Mutating a minibinder against a Rhizobium PAS domain-containing protein

The target is a PAS domain-containing protein from Rhizobium, possibly just one domain of it.

Target sequence: MSLTQSGSADIGSAADLAEAGVFTWDLGTDTVYADTTLAALFGFDAEVAQSGQPIIHFLDRIDAVDKPRIAQAIHEAIVTGAAYQQDYDILRPDGTRASVSAFGRCFRDAAGTPSHYAGIVCPKADERAPQDSLFWHCLQAYHLARQCGQWDMVRHLELALREFGHPLRATEAMH

Starting binder: MSPEELLRRIKREIPKIKNRDIREFFRFLLLFAELALQRGGNSDSVFIAASFFRRYRPLTRKEQ

All structures and binding effects described here are predicted by computation, not measured.

Variant 1. The mutation is phenylalanine 32 to methionine, in the binder's second helix, where the ring rests against the target's Ala20, Ile120, Phe135 and Leu139. The modelled interface improves, and this variant becomes the incumbent, the design to beat. Met32 keeps Ile120 and Leu139, while binder Phe28 gains target Leu139 and binder Tyr56 gains target Arg108. A flexible, still hydrophobic side chain may leave its neighbours more room to settle.

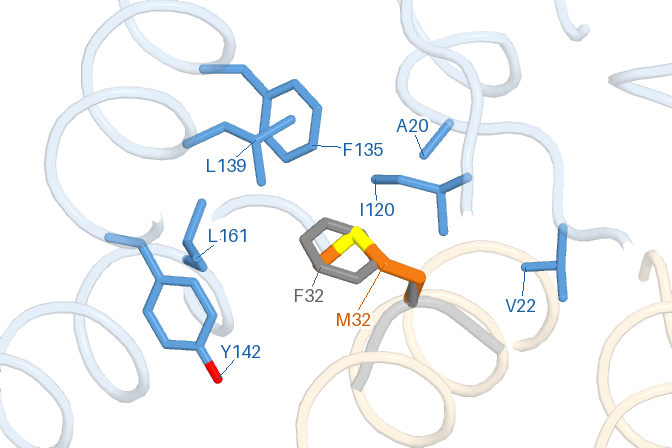
Phenylalanine 32 to methionine, with the old side chain gray, the new one orange, and target residues including Ile120, Phe135 and Leu139 blue. These views use one predicted model apiece and draw its polar contacts as dashes; a bond that most other predictions lack is treated as absent in the text.

Variant 2. Three mutations come together: phenylalanine 28 to isoleucine, leucine 35 to phenylalanine and lysine 62 to glutamine. Phe28 lies against the target's Phe103, Ile120, Leu139 and Tyr142, Leu35 meets its Leu161 and Arg162, and Lys62 has no lasting contact. The predicted effect is strongly negative. No reliable binding arrangement emerges. Reshaping two hydrophobic contacts is a likelier cause than the distant loop mutation, though none is tested alone.

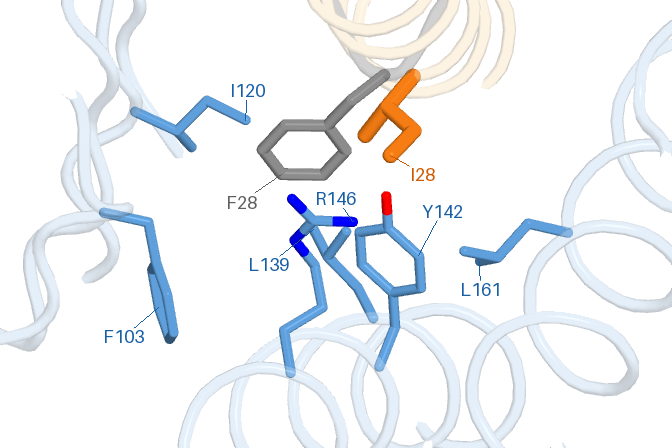
Phenylalanine 28 to isoleucine, near target Phe103, Ile120, Leu139 and Tyr142.

Variant 3. Phenylalanine 28 to proline alters the same ring, which sits on target Phe103, Ile120, Leu139 and Tyr142. The modelled interface deteriorates sharply, and the binder cannot be placed with confidence. Proline is much smaller and lacks the backbone hydrogen that a helix needs, so it probably harms both the packing and the helix.

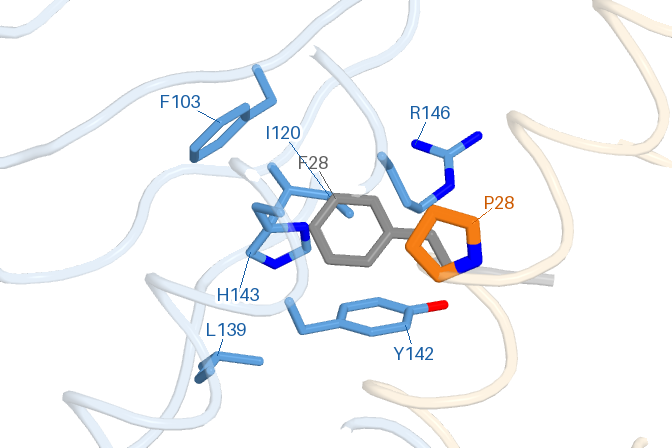
Phenylalanine 28 to proline, beside target Ile120, Leu139 and Tyr142.

Variant 4. Isoleucine 48 to histidine changes a third-helix residue that touches the target's Thr24, Ala34 and Asp35. Compared with the incumbent, the predicted effect is heavily negative. His48 loses Thr24 but reaches target Val22, Phe23 and Tyr33, hydrogen bonding to the Tyr33 backbone. These gains apparently fail to compensate for putting a polar ring where a compact hydrophobic side chain sat.

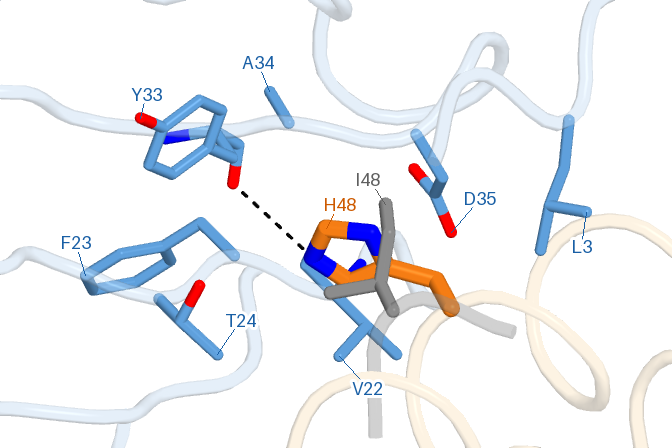
Isoleucine 48 to histidine, with target Val22, Thr24, Tyr33, Ala34 and Asp35.

Variant 5. Next is arginine 39 to histidine, near the end of the second helix. The arginine forms a salt bridge with target Glu19 and hydrogen bonds to the backbone of target Asp16 and Phe164. The modelled interface deteriorates greatly. His39 touches only target Ala18. Shorter and mostly uncharged, histidine probably cannot replace arginine's reach or its attraction to the glutamate.

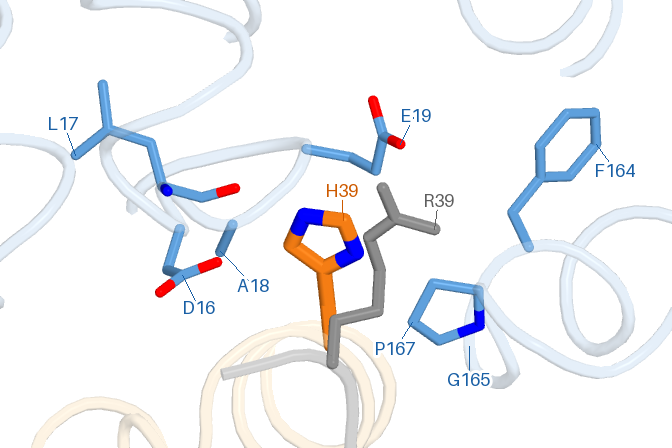
Arginine 39 to histidine, near target Asp16, Ala18, Glu19 and Phe164.

Variant 6. This variant combines leucine 29 to arginine, leucine 35 to phenylalanine and phenylalanine 52 to leucine. On the target, Leu29 touches Gly119, Leu35 touches Leu161 and Arg162, and Phe52 covers Thr24, Phe107, His116 and Ala118. The predicted effect is negative by a wide margin. The binder shifts: Arg29 hydrogen bonds to target Thr24, Phe35 moves onto target Ile120, Phe135 and Phe164, and Leu52 meets only target Thr24 and Tyr33. Binder Glu24 exchanges target Arg155 for Arg146. The added charge and altered bulk may together unseat the helices.

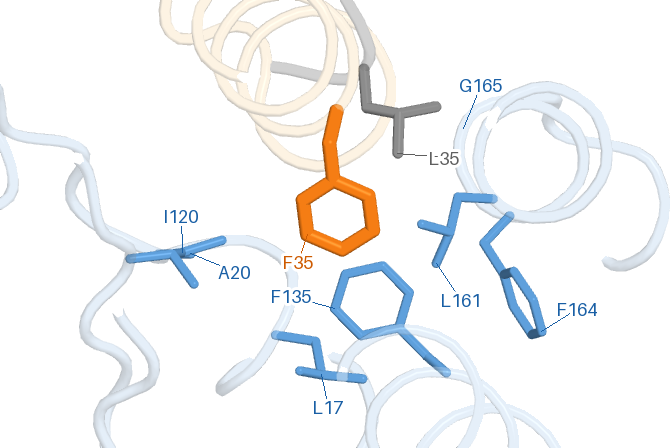
Leucine 35 to phenylalanine, among target Ile120, Phe135, Leu161 and Phe164.

Variant 7. The mutations are glutamate 24 to methionine, phenylalanine 25 to leucine and glutamine 38 to asparagine. Glu24 leans on target Trp151 and pairs with target Arg155, Phe25 spans the target's strands around Arg105, Phe107 and Ala118, and Gln38 touches target Gly165. The modelled interface deteriorates severely, leaving no dependable placement of the binder. Losing a salt bridge and an aromatic face together could explain this, but the individual costs are unknown.

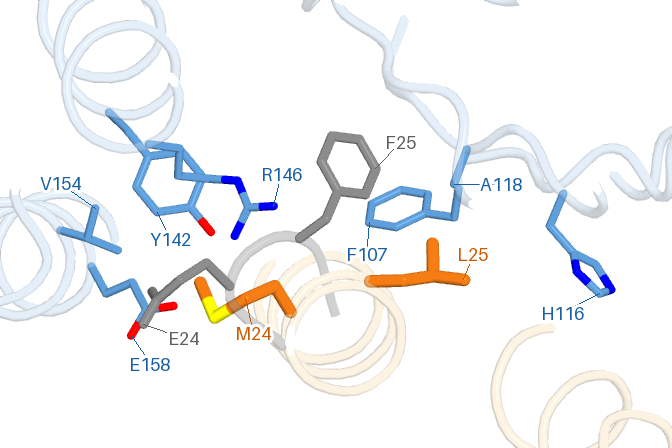
Phenylalanine 25 to leucine and glutamate 24 to methionine, with target Phe107, Ala118 and Arg146.

Variant 8. Arginine 39 to tyrosine revisits the residue that links to target Asp16, Glu19 and Phe164. A large negative effect is predicted. Tyr39 merely rests on target Ala15, and binder Tyr56 loses its packing against target Arg108. As with histidine, a ring seems a poor substitute for a long, positive hydrogen-bond donor.

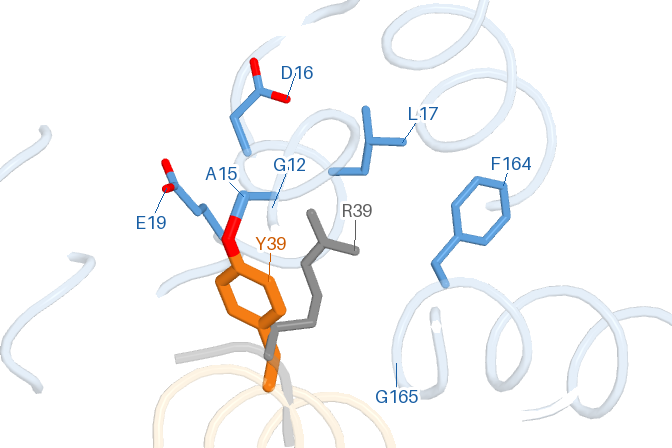
Arginine 39 to tyrosine, beside target Ala15, Asp16, Glu19 and Phe164.

Variant 9. Arginine 20 to histidine joins glutamine 38 to glutamate and arginine 39 to leucine. Arg20 lies on target Trp151, Gln38 on target Gly165, and Arg39 engages target Asp16, Glu19 and Phe164. The modelled interface deteriorates substantially. His20 keeps Trp151, Glu38 finds no stable partner, and Leu39 touches only Gly165. Binder Glu24 also loses its salt bridge to target Arg155. Removing Arg39 is a plausible contributor, given variants 5 and 8.

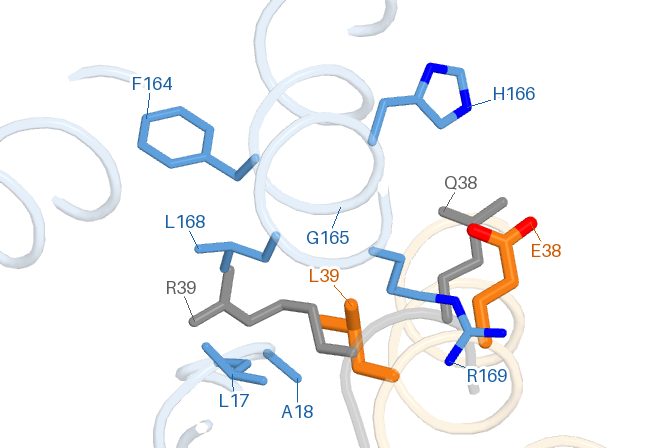
Arginine 39 to leucine and glutamine 38 to glutamate, near target Phe164 and Gly165.

Variant 10. Here the mutations are phenylalanine 26 to tyrosine, methionine 32 to glutamine and glutamate 34 to asparagine. Phe26 touches target Phe107, Met32 sits on target Ile120 and Leu139, and Glu34 pairs with target Arg162. The predicted effect is strongly negative, with no trustworthy complex to inspect. Glutamine resembles methionine in size but is polar, which may suit this hydrophobic patch badly. The removed charge and added hydroxyl could also matter.

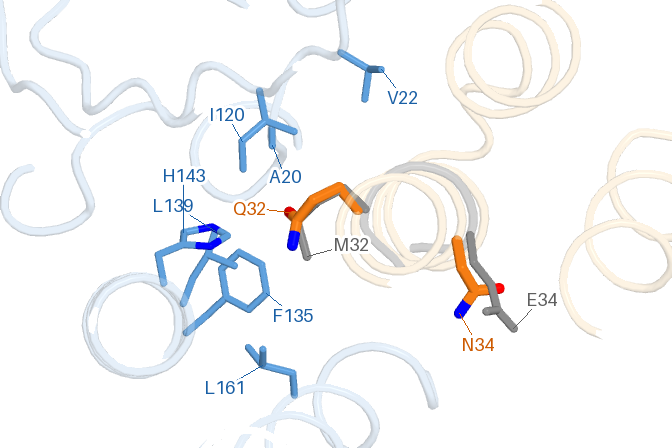
Methionine 32 to glutamine and glutamate 34 to asparagine, with target Ile120, Phe135 and Leu139.

Variant 11. This one brings phenylalanine 28 to tyrosine, arginine 39 to threonine and glycine 40 to isoleucine. Phe28 occupies the patch around target Ile120, Leu139 and Tyr142, Arg39 binds target Asp16, Glu19 and Phe164, and Gly40 has no regular partner. The modelled interface deteriorates markedly. Tyr28 gives up Leu139, reaches target Arg146 and hydrogen bonds to target His143. Thr39 hydrogen bonds to Glu19, while Ile40 only grazes the target. The new bonds probably do not make up for the arginine, although the mutations cannot be judged separately.

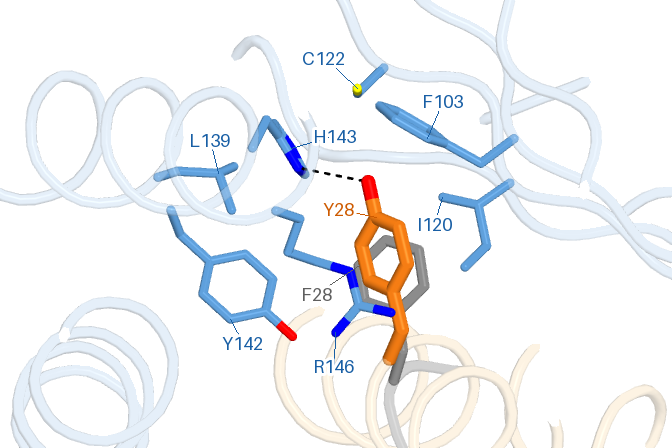
Phenylalanine 28 to tyrosine, among target Ile120, Tyr142, His143 and Arg146.

Variant 12. Arginine 20 to tryptophan replaces a side chain that rests on target Trp151. The prediction is for a large negative effect. Trp20 still meets Trp151, and binder Asp21 gains a salt bridge to target Arg105, while binder Ser45 and Tyr56 lose packing against target Val22 and Arg108, respectively. These contacts do not readily explain so large a loss.

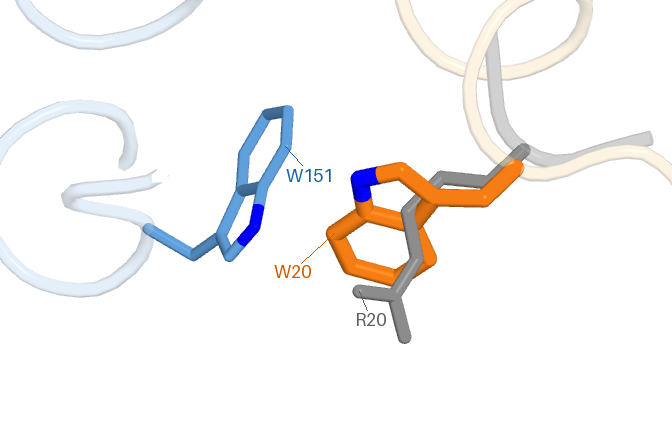
Arginine 20 to tryptophan, next to target Trp151.

Variant 13. Glutamate 24 to arginine reverses the charge of a residue that touches target Trp151 and pairs with target Arg155. The modelled interface deteriorates steeply. Arg24 keeps Trp151 and makes a backbone hydrogen bond with target Arg146, but the salt bridge is gone. Binder Arg20 leaves Trp151, and binder Phe28 leaves target Leu139. A positive charge near two target arginines is likely unfavorable, and removing the negative one may be costly in itself.

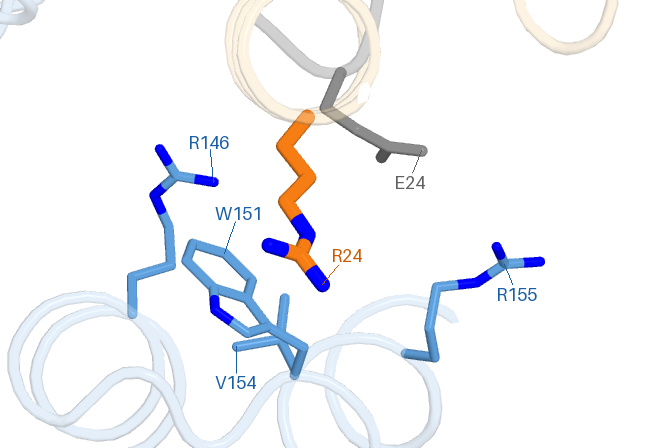
Glutamate 24 to arginine, with target Arg146, Trp151 and Arg155.

Variant 14. Around the start of the third helix come asparagine 42 to aspartate, aspartate 44 to serine and serine 45 to alanine. Asn42 hydrogen bonds to target Thr37. Asp44 bonds to target Thr36 and Gln50 while lying near the like-charged target Asp35, and Ser45 touches target Val22 and bonds to Asp35. The predicted effect is positive, so all three mutations enter the incumbent alongside Met32. Asp42 and Ser44 hydrogen bond to Thr36, Ser44 and Ala45 rest on Asp35, and Met32 now reaches target Phe135. Neutralizing position 44 may ease repulsion, and alanine favors helices. However, Asp42 also lies near Asp35, and no mutation can be credited alone.

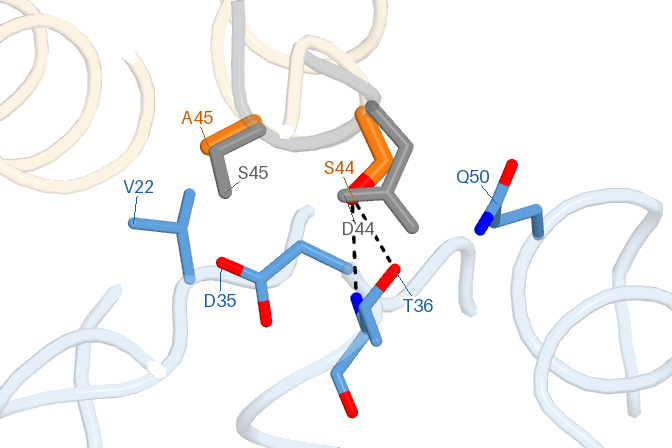
Aspartate 44 to serine and serine 45 to alanine, beside target Val22, Asp35, Thr36 and Gln50.

Variant 15. The mutations are arginine 20 to lysine, phenylalanine 28 to leucine and serine 44 to asparagine. Arg20 meets target Trp151, Phe28 meets target Ile120, Leu139 and Tyr142, and Ser44 touches target Asp35 and bonds to the side chain and backbone of target Thr36. Relative to the new incumbent, the modelled interface deteriorates greatly. Lys20 and Leu28 keep the same partners, while Asn44 trades the backbone bond for one to target Gln50. Binder Leu35 loses target Leu161, and binder Tyr56 detaches from target Arg108. Leucine may fill its site less fully than phenylalanine, but the cause remains uncertain.

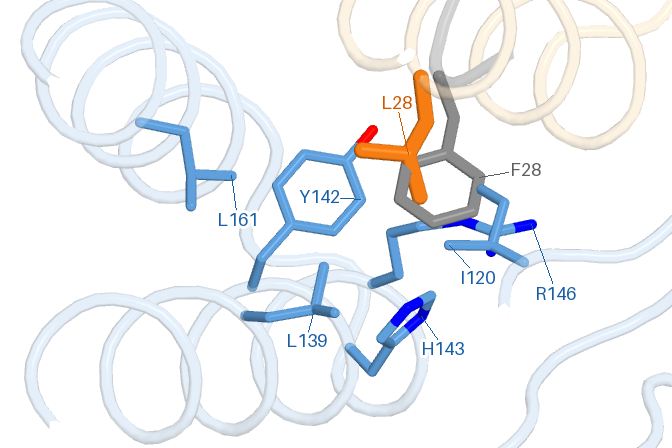
Phenylalanine 28 to leucine, against target Ile120, Leu139 and Tyr142.

Variant 16. Proline 15 to glutamate accompanies phenylalanine 25 to aspartate and alanine 36 to glutamate. Pro15 has no consistent target contact, Phe25 covers target Gly104, Arg105, Phe107 and Ala118, and Ala36 just brushes target Ala18. The predicted effect is roughly neutral, and the incumbent stays. Asp25 forms salt bridges with target Arg105 and Arg146, which may offset the lost ring. Glu36 hydrogen bonds to target Thr37 but approaches the like-charged target Glu19, and Glu15 stays clear. Binder Leu59 also gains contact with target Asp109 and Ala110, so several gains and losses could be cancelling.

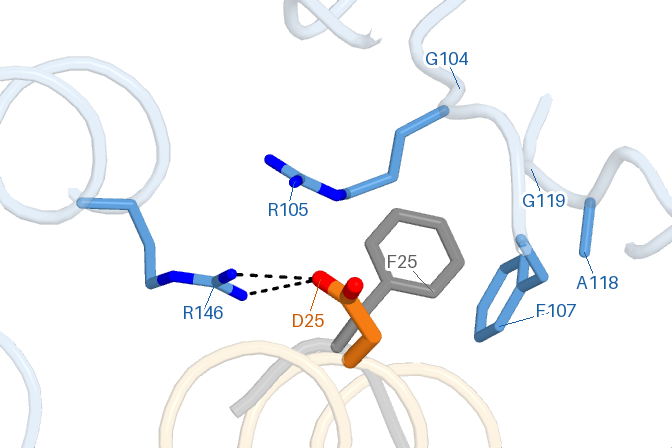
Phenylalanine 25 to aspartate, near target Arg105, Phe107, Ala118 and Arg146.

The best design overall is variant 14, carrying Met32, Asp42, Ser44 and Ala45. Its modelled interface is confidently placed and greatly improved over the start.

Final binder: MSPEELLRRIKREIPKIKNRDIREFFRFLLLMAELALQRGGDSSAVFIAASFFRRYRPLTRKEQ

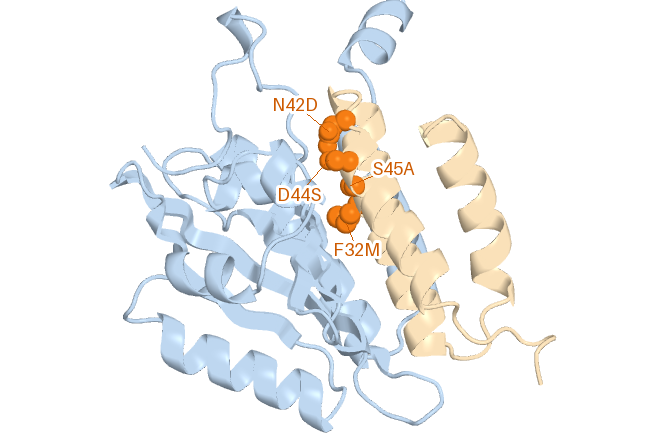
The final complex, with the target pale blue, the binder pale orange and side chains that differ from the start as orange spheres.

For this target, the predictions favor a hydrophobic face on the binder's second helix. Phe28, Leu29, Leu31, Met32 and Leu35 cover the region around target Ile120, Phe135, Leu139, Tyr142 and Leu161. Methionine is preferred to phenylalanine at 32, whereas every variant replacing Phe28 fares much worse, although only proline is tested alone. Binder Phe25 covers the neighbouring strands, but aspartate there is tolerated in one combination, perhaps because target arginines are within reach.

Around this core, the predictions favor complementary charges: a negative residue at binder position 24 for target Arg155, and arginine at 39 for target Glu19. Binder Arg27, Glu34 and Arg55 also pair with target Glu158, Arg162 and Asp26, respectively, though their individual importance is untested. Binder Arg20 is best left on target Trp151.

On the third helix, the favored design has small, neutral residues at 44 and 45 beside target Asp35, together with Asp42 bonding to target Thr36. It keeps a compact hydrophobic residue at 48 and aromatic rings at 52 and 56 against target Phe107. The predictions argue against proline at 28, a positive charge at 24, histidine at 48, tryptophan at 20 and any of the tested replacements for Arg39. They also show that a new hydrogen bond or extra contact need not improve the modelled interface.